An antibody Fv against an HNH endonuclease from Bacillales

The binder covered a patch of this HNH endonuclease, from Bacillales, where helices bearing charged side chains and a phenylalanine lay beside a largely polar loop. All structures and binding outcomes here were computed rather than measured.

Target sequence: MPRKALKKCNVMSCPELTSDTYCEQHREEKDLERKENHREYKRERKDKKEQAFYNSSEWIRLRDWKRSKSPLCEHCLKQGKLTPVDVVDHIEEIKDNPSRSLDPSNLMSLCHRHHNKKTARVKKEREQNKK

Starting antibody: VH: QVQLVQSGAEVKKPGSSVKVSCKASGGRFSRSEFSWVRQAPGQGLEWMGGIILMFDTENYAQKFQGRVTITADESTSTAYMELSSLRSEDTAVYYCARGDLGLHPLGFQYWGRGTLVTVSS VL: DIQMTQSPSTLSASVGDRVTITCRASEGISNYLAWYQQKPGKAPKLLIYKAPSLQSGVPSRFSGSRSGTEFTLTISSLQPDDFATYYCQQHPRYPVTFGGGTKVEIK

Folding the sequences together gives this model.
Amino acid sequence: MPRKALKKCNVMSCPELTSDTYCEQHREEKDLERKENHREYKRERKDKKEQAFYNSSEWIRLRDWKRSKSPLCEHCLKQGKLTPVDVVDHIEEIKDNPSRSLDPSNLMSLCHRHHNKKTARVKKEREQNKK
Amino acid sequence: QVQLVQSGAEVKKPGSSVKVSCKASGGRFSRSEFSWVRQAPGQGLEWMGGIILMFDTENYAQKFQGRVTITADESTSTAYMELSSLRSEDTAVYYCARGDLGLHPLGFQYWGRGTLVTVSS
Amino acid sequence: DIQMTQSPSTLSASVGDRVTITCRASEGISNYLAWYQQKPGKAPKLLIYKAPSLQSGVPSRFSGSRSGTEFTLTISSLQPDDFATYYCQQHPRYPVTFGGGTKVEIK
């Protein structure tokens, strides 16, 4: 078979000739761009699915049940204080274990103060334990 | 009511790939955890990986990481497991298993009948 | 990974015997342990989930218990239908892991 005709790399201002759409260097660069774009798309899709979960009827029923069963901030109660619940939060976050998302024993009733502390602590630990 | 129907037995050569299907009927497909569990002749149960459709999240046993791909198609209510670079020790019965996230969390109430995959030269 | 150590590997028993099978987790798993029964050529069948919860349709002679990281499946009076292999399974952590199995044989 005859060799493919050489043509200019499809990147603007690139002088290289190639038998493909891009020269070797620009093919590598385009491959890296595709991989990064794919990673971002998957992250955004997972974030949207998590947001939809919190709007689901299954979550709302479970959250409301937890508030009725544990109407006080559990951390405040351990400190001998009676503080009403503000937020029902996951003990183990969905990102870490999605199979426990609807597990009643994976829920904790928190006031805003303790919820904000937990959020900050989990974020710090996640950055330290990167895998 | 809830049923899992798996694809039929397969005979494969070393180095090839196999893709086993598991069609679900009944229940809520999108609110399930599907797992793939294999059993070599005379051996115990071995979890390979699973998928939770609600969060589009897959998990794999380290042993199979890089060789196994688990997917699902909501439009056909079918889960799939593909195992590549087959070896003779991959000869086993492959089960799909289904658990409901809301009713029986962390247990698998429903199992397919299994798909025998034989890997031989 | 959480290792599930199941014992004994084989158990010989007679109809009517009380049978006890043990499973130990290498880490804390709360009560997130399931028990399965498997007969030759058949898929596993869920007996107990989130120990000690009995799955619907399972005879009351089956029970599960927990002490710390040690879990026990008990068959109070063994029946002919109970000769099978039994597996424990943990799932609060990935990867999901099974015990090695206990084959209950007729004596």

Residues are numbered sequentially along each chain, not by an antibody convention. At the start, the heavy chain's CDR-H2 loop lay across target Phe53, Ile94 and Pro98, while CDR-H3 and the light chain met the target loop around Ser99 and Asp103. This antibody was the initial running best.

The first design was heavy-chain M54E+F55W+L101I. Met54 had rested on target Phe53, Phe55 on target Phe53, Ile94, Pro98 and Ser101, and Leu101 on target Ser99. The predicted outcome was a loss of affinity. No reliable binding pose emerged, so the new contacts were unknown. A charge and a larger ring may have fitted poorly against this mostly nonpolar spot.

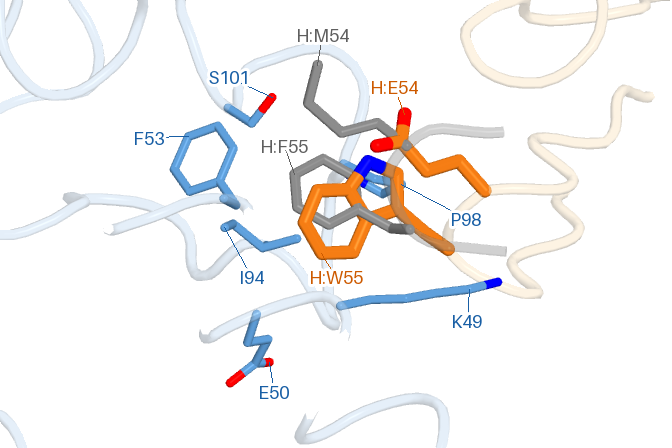
Heavy-chain F55W and M54E near target Phe53, Ile94 and Pro98, with old side chains gray, new ones orange and target residues blue. Here and below, any dashes link polar atoms that lie close in one sampled model; some don't hold up in repeat predictions, and the text doesn't count them.

Next came heavy-chain R28S+M54I+G102R. Arg28 had formed a salt bridge with target Glu58, Met54 had touched target Phe53, and Gly102 had grazed target Leu102. With these edits, predicted affinity held about steady, and the running best stayed. Ile54 kept the Phe53 contact and Arg102 lay against target Leu62, Leu102 and Pro104, but Ser28 only brushed Glu58. Gains and losses may have cancelled.

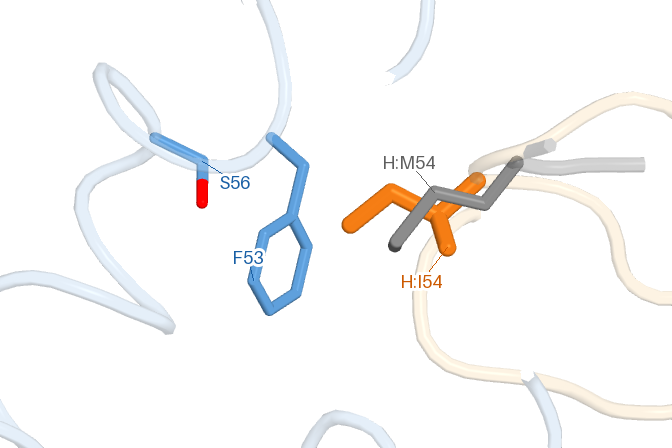
Heavy-chain M54I beside target Phe53 and Ser56.

Heavy-chain R31M+F55Y+L106T was combined with light-chain Y32M. Arg31 had paired with target Glu58, Phe55 had sat among target Phe53, Ile94 and Pro98, and Leu106 had covered target Ser99 and Arg100. Tyr32 had hydrogen-bonded to target Asp103 and Ser105. The binder was expected to bind less tightly. Its placement was uncertain, but methionine can replace neither arginine's charge nor tyrosine's hydroxyl, which offered a plausible reason.

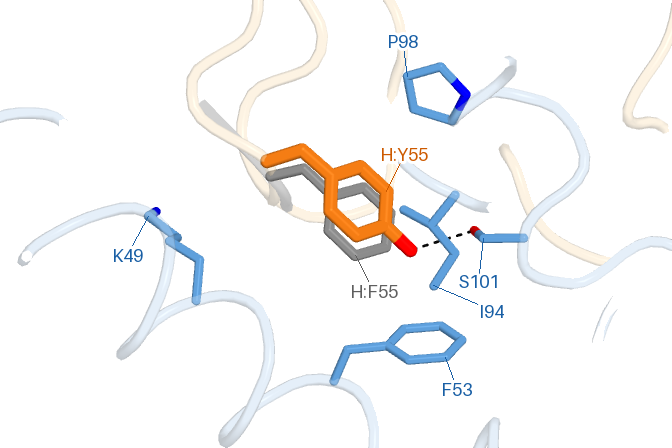
Heavy-chain F55Y with target Lys49, Phe53, Ile94, Pro98 and Ser101.

The fourth design joined heavy-chain D56T+L106I to light-chain Y94R. Asp56 had made a salt bridge to target Arg45 and touched Lys49, Leu106 had met target Ser99 and Arg100, and Tyr94 had skimmed target Asn97 through Ser99. It underperformed the running best in the prediction, and no dependable pose was found. Removing an acid from beside two basic target residues may have contributed.

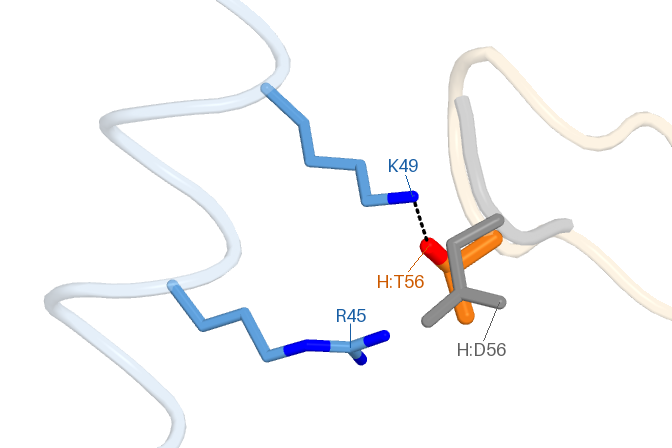
Heavy-chain D56T near target Arg45 and Lys49.

Heavy-chain I52M+L101E came with light-chain K50L+Y94F. Ile52 had lain on target Pro98 and Ser99, Leu101 on Ser99, and Lys50 had paired with target Asp103; Tyr94 had made only glancing contact. Predicted affinity fell relative to the running best. The complex could not be modelled with confidence. Losing the lysine while adding a glutamate may have made the binder less suited to the acidic Asp103.

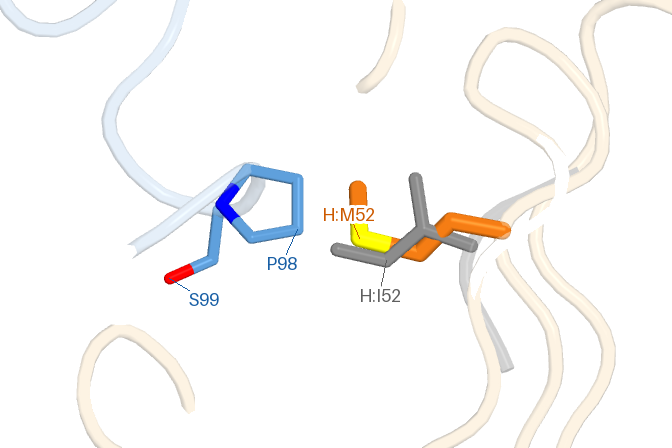
Heavy-chain I52M beside target Pro98 and Ser99.

The sixth design paired heavy-chain F55D with light-chain R93L+Y94I. Phe55 had contacted target Phe53, Ile94, Pro98 and Ser101, Arg93 had bridged to target Glu92, and Tyr94 had brushed the target loop. A loss of affinity was predicted, with no trustworthy pose. Aspartate is short and costly to strip of water, so it was probably a poor substitute for a ring among nonpolar neighbours.

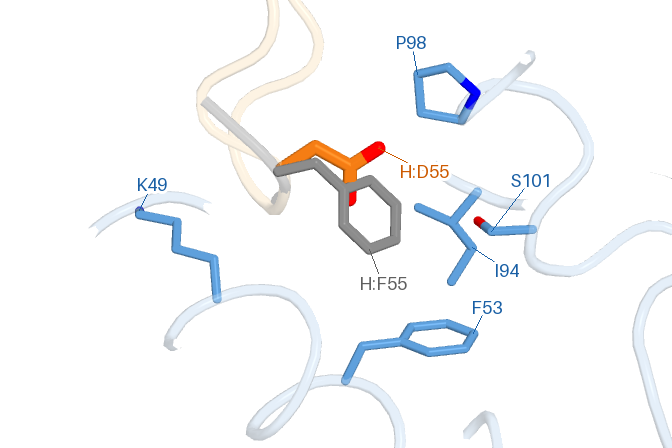
Heavy-chain F55D, laid onto the earlier design's pose, near target Phe53, Ile94 and Pro98.

Heavy-chain F55Y+G102R was then tried with light-chain P52T+Q55Y. Phe55 had occupied the spot by target Phe53, Gly102 had grazed target Leu102, and neither light-chain residue had touched the target steadily. Computed affinity fell, and the binding mode was unresolved. G102R had already appeared in a design that held level, so suspicion fell on the hydroxyl added at heavy-chain position 55, though the light-chain edits could not be excluded.

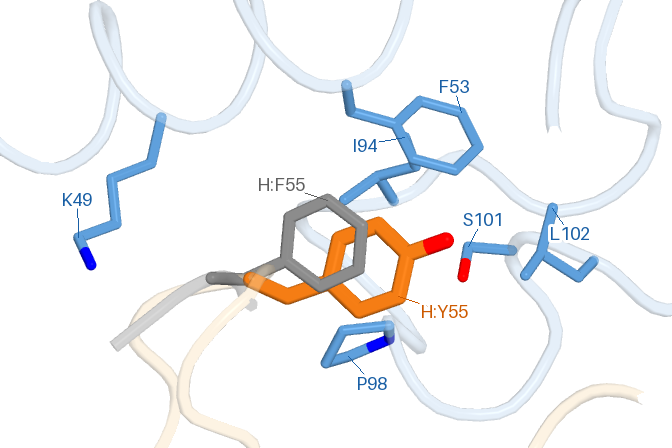
Heavy-chain F55Y, laid onto the earlier design's pose, near target Phe53, Ile94, Pro98 and Leu102.

The eighth design was light-chain Y32F+P92V+R93Q. Tyr32 had hydrogen-bonded to target Asp103 and Ser105, the Pro92 backbone had done so to target Asn97, and Arg93 had paired with target Glu92. The binder was expected to bind less tightly and could not be placed reliably. Phenylalanine keeps tyrosine's ring without its hydroxyl, and glutamine lacks arginine's charge, so lost polar pairing was a likely cause.

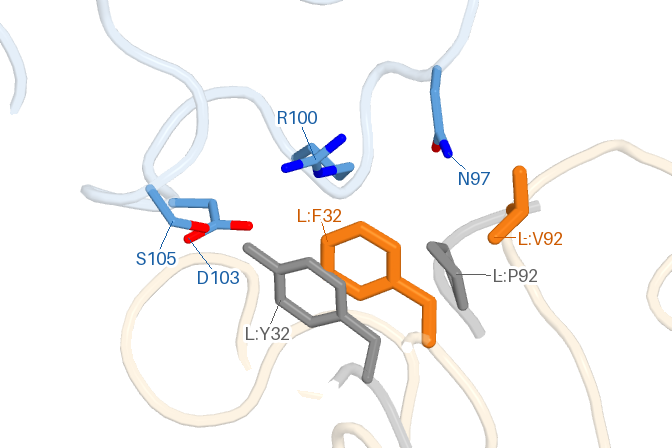
Light-chain Y32F and P92V with target Asn97, Arg100, Asp103 and Ser105.

Heavy-chain R28F+R31H+L101M+L106D followed. Both arginines had formed salt bridges with target Glu58, both leucines had touched target Ser99, and Leu106 had also reached target Arg100. This design was predicted to underperform the running best. Without a firm pose the reason remained open, although Glu58 had been deprived of both its positively charged partners.

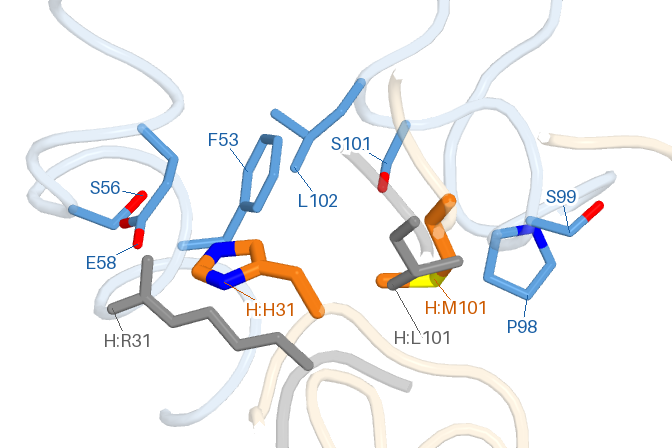
Heavy-chain R31H and L101M with target residues including Glu58, Ser99 and Leu102.

The tenth design combined heavy-chain I52L+L53P+L103H with light-chain Y94N. Ile52 had lain on target Pro98 and Ser99, Leu53 had grazed target Lys49, Leu103 had made no steady contact, and Tyr94 had skimmed the target loop. Predicted affinity rose, and this became the running best, with all its edits carried forward. Leu52 rested on Pro98, Pro53 still grazed Lys49, and His103 and Asn94 had no steady partners. Heavy-chain Glu33 gained a hydrogen bond to Ser99, while light-chain Arg93 lost its bridge to target Glu92. These contacts did not clearly explain the gain; proline may have helped by stiffening CDR-H2.

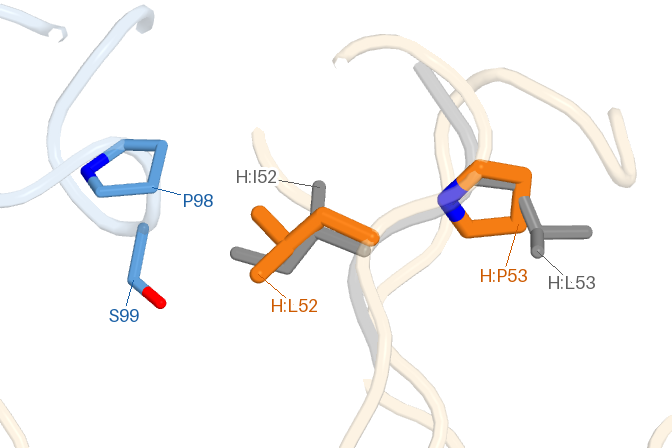
Heavy-chain I52L and L53P near target Pro98 and Ser99.

Heavy-chain R28V+T57Y+G102K was added to that design. Arg28 had bridged to target Glu58, Thr57 had touched target Pro98, and Gly102 had grazed target Leu102. The predicted outcome was a gain of affinity, and these edits joined the running best. Val28 made no steady contact, Tyr57 lay on Pro98, Lys102 only brushed Leu102, and light-chain Arg93 regained target Glu92. The tyrosine ring may have covered the proline better, but no edit was isolated. The Arg28 bridge appeared dispensable with heavy-chain Arg31 still present.

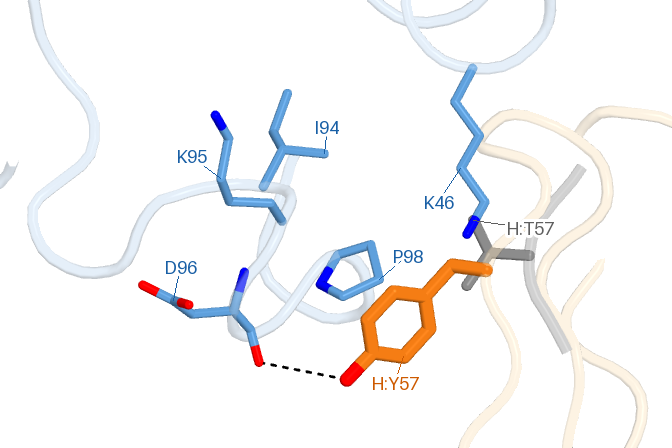
Heavy-chain T57Y with target Lys46, Ile94, Lys95, Asp96 and Pro98.

The twelfth design was heavy-chain Y57N+L101G+L106G with light-chain N94D. Tyr57 had covered target Pro98, both leucines had touched target Ser99, and Asn94 had lacked a steady partner. Predicted affinity fell sharply, and no credible pose remained. Shrinking these heavy-chain side chains probably removed much contact surface, and the glycines may also have loosened CDR-H3.

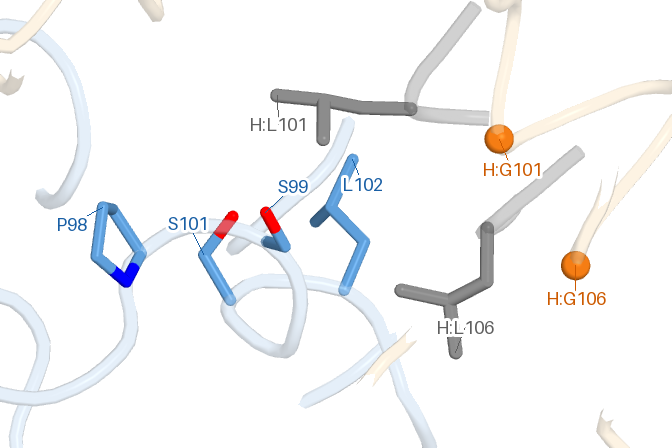
Heavy-chain L101G and L106G, laid onto the earlier design's pose, near target Pro98, Ser99, Ser101 and Leu102.

Heavy-chain R31I+L101V was tried with light-chain Y32H. Arg31 had paired with target Glu58, Leu101 had touched target Ser99, and Tyr32 had hydrogen-bonded to target Asp103. The binder was expected to bind less tightly than the running best. Ile31 only grazed Glu58, Val101 touched Ser99 and target Leu102, and His32 leaned on target Arg100 without the Asp103 bond. Elsewhere, heavy-chain Asp56 gained a bridge to target Lys49 and light-chain Arg93 lost its bridge to target Glu92. The new contacts apparently did not make up for the lost polar ones.

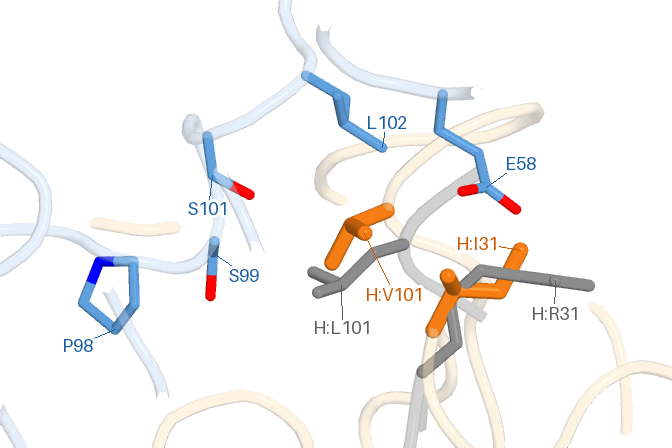
Heavy-chain L101V and R31I with target residues including Glu58, Ser99 and Leu102.

The fourteenth design joined heavy-chain D100E+H104Q to light-chain P92L. Asp100 and His104 had made no steady target contact, and the Pro92 backbone had hydrogen-bonded to target Asn97. It far outperformed the running best in the prediction and replaced it. Glu100 still had no steady partner, Gln104 brushed target Asp103, and Leu92 kept the backbone bond. The larger changes lay elsewhere. Heavy-chain Tyr57 left target Pro98 to lie against Lys46 and hydrogen-bond to Glu50. Heavy-chain Leu52 gained contact with target Ser99, while heavy-chain Glu33 and Leu106 lost theirs. The edits may therefore have acted indirectly, by reshaping the loops and reseating the binder.

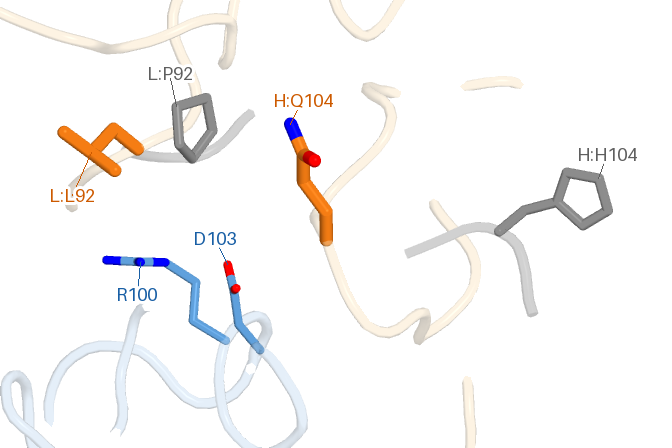
Light-chain P92L and heavy-chain H104Q near target Arg100 and Asp103.

That design was the overall best, with a confidently modelled interface and far better predicted binding than the start. It carried heavy-chain R28V+I52L+L53P+T57Y+D100E+G102K+L103H+H104Q and light-chain P92L+Y94N.

Final antibody: VH: QVQLVQSGAEVKKPGSSVKVSCKASGGVFSRSEFSWVRQAPGQGLEWMGGILPMFDYENYAQKFQGRVTITADESTSTAYMELSSLRSEDTAVYYCARGELKHQPLGFQYWGRGTLVTVSS VL: DIQMTQSPSTLSASVGDRVTITCRASEGISNYLAWYQQKPGKAPKLLIYKAPSLQSGVPSRFSGSRSGTEFTLTISSLQPDDFATYYCQQHLRNPVTFGGGTKVEIK

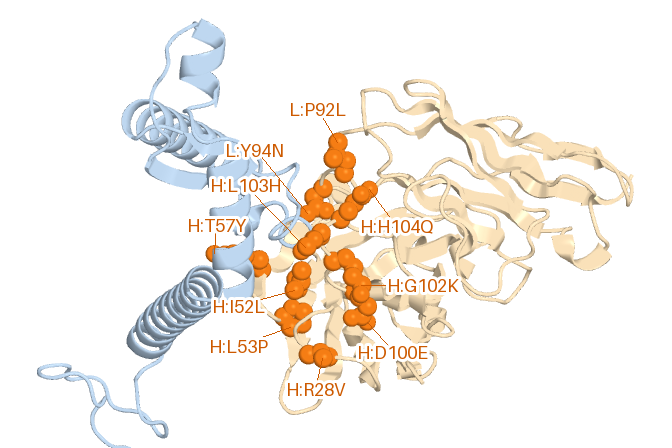
The whole final complex, with the target pale blue, the binder pale orange and side chains that differ from the start as orange spheres.

The predictions favored a nonpolar centre on CDR-H2: heavy-chain Phe55 against target Phe53, Ile94 and Pro98, flanked by hydrophobic side chains at heavy-chain positions 52 and 54. Beside it, heavy-chain Tyr57 offered a ring and a hydroxyl to target Lys46 and Glu50. Along the target loop, they favored heavy-chain Leu101 over Ser99 and Leu102, and light-chain Tyr32 hydrogen-bonding to Asp103 and Ser105. Light-chain position 92 bound target Asn97 through its backbone with either proline or leucine.

Around that centre, the predictions favored complementary charges. Heavy-chain Arg31 met target Glu58, and in the final model heavy-chain Asp56, Glu58 and Glu74 met target Arg45, Lys46 and Lys49, respectively. They disfavored designs that replaced heavy-chain Arg31, Phe55, Asp56, Leu101 or Leu106, or light-chain Tyr32, even conservatively, whereas gains came from designs that edited around those residues. Because every edit came with others, these were patterns across designs rather than isolated effects of single residues.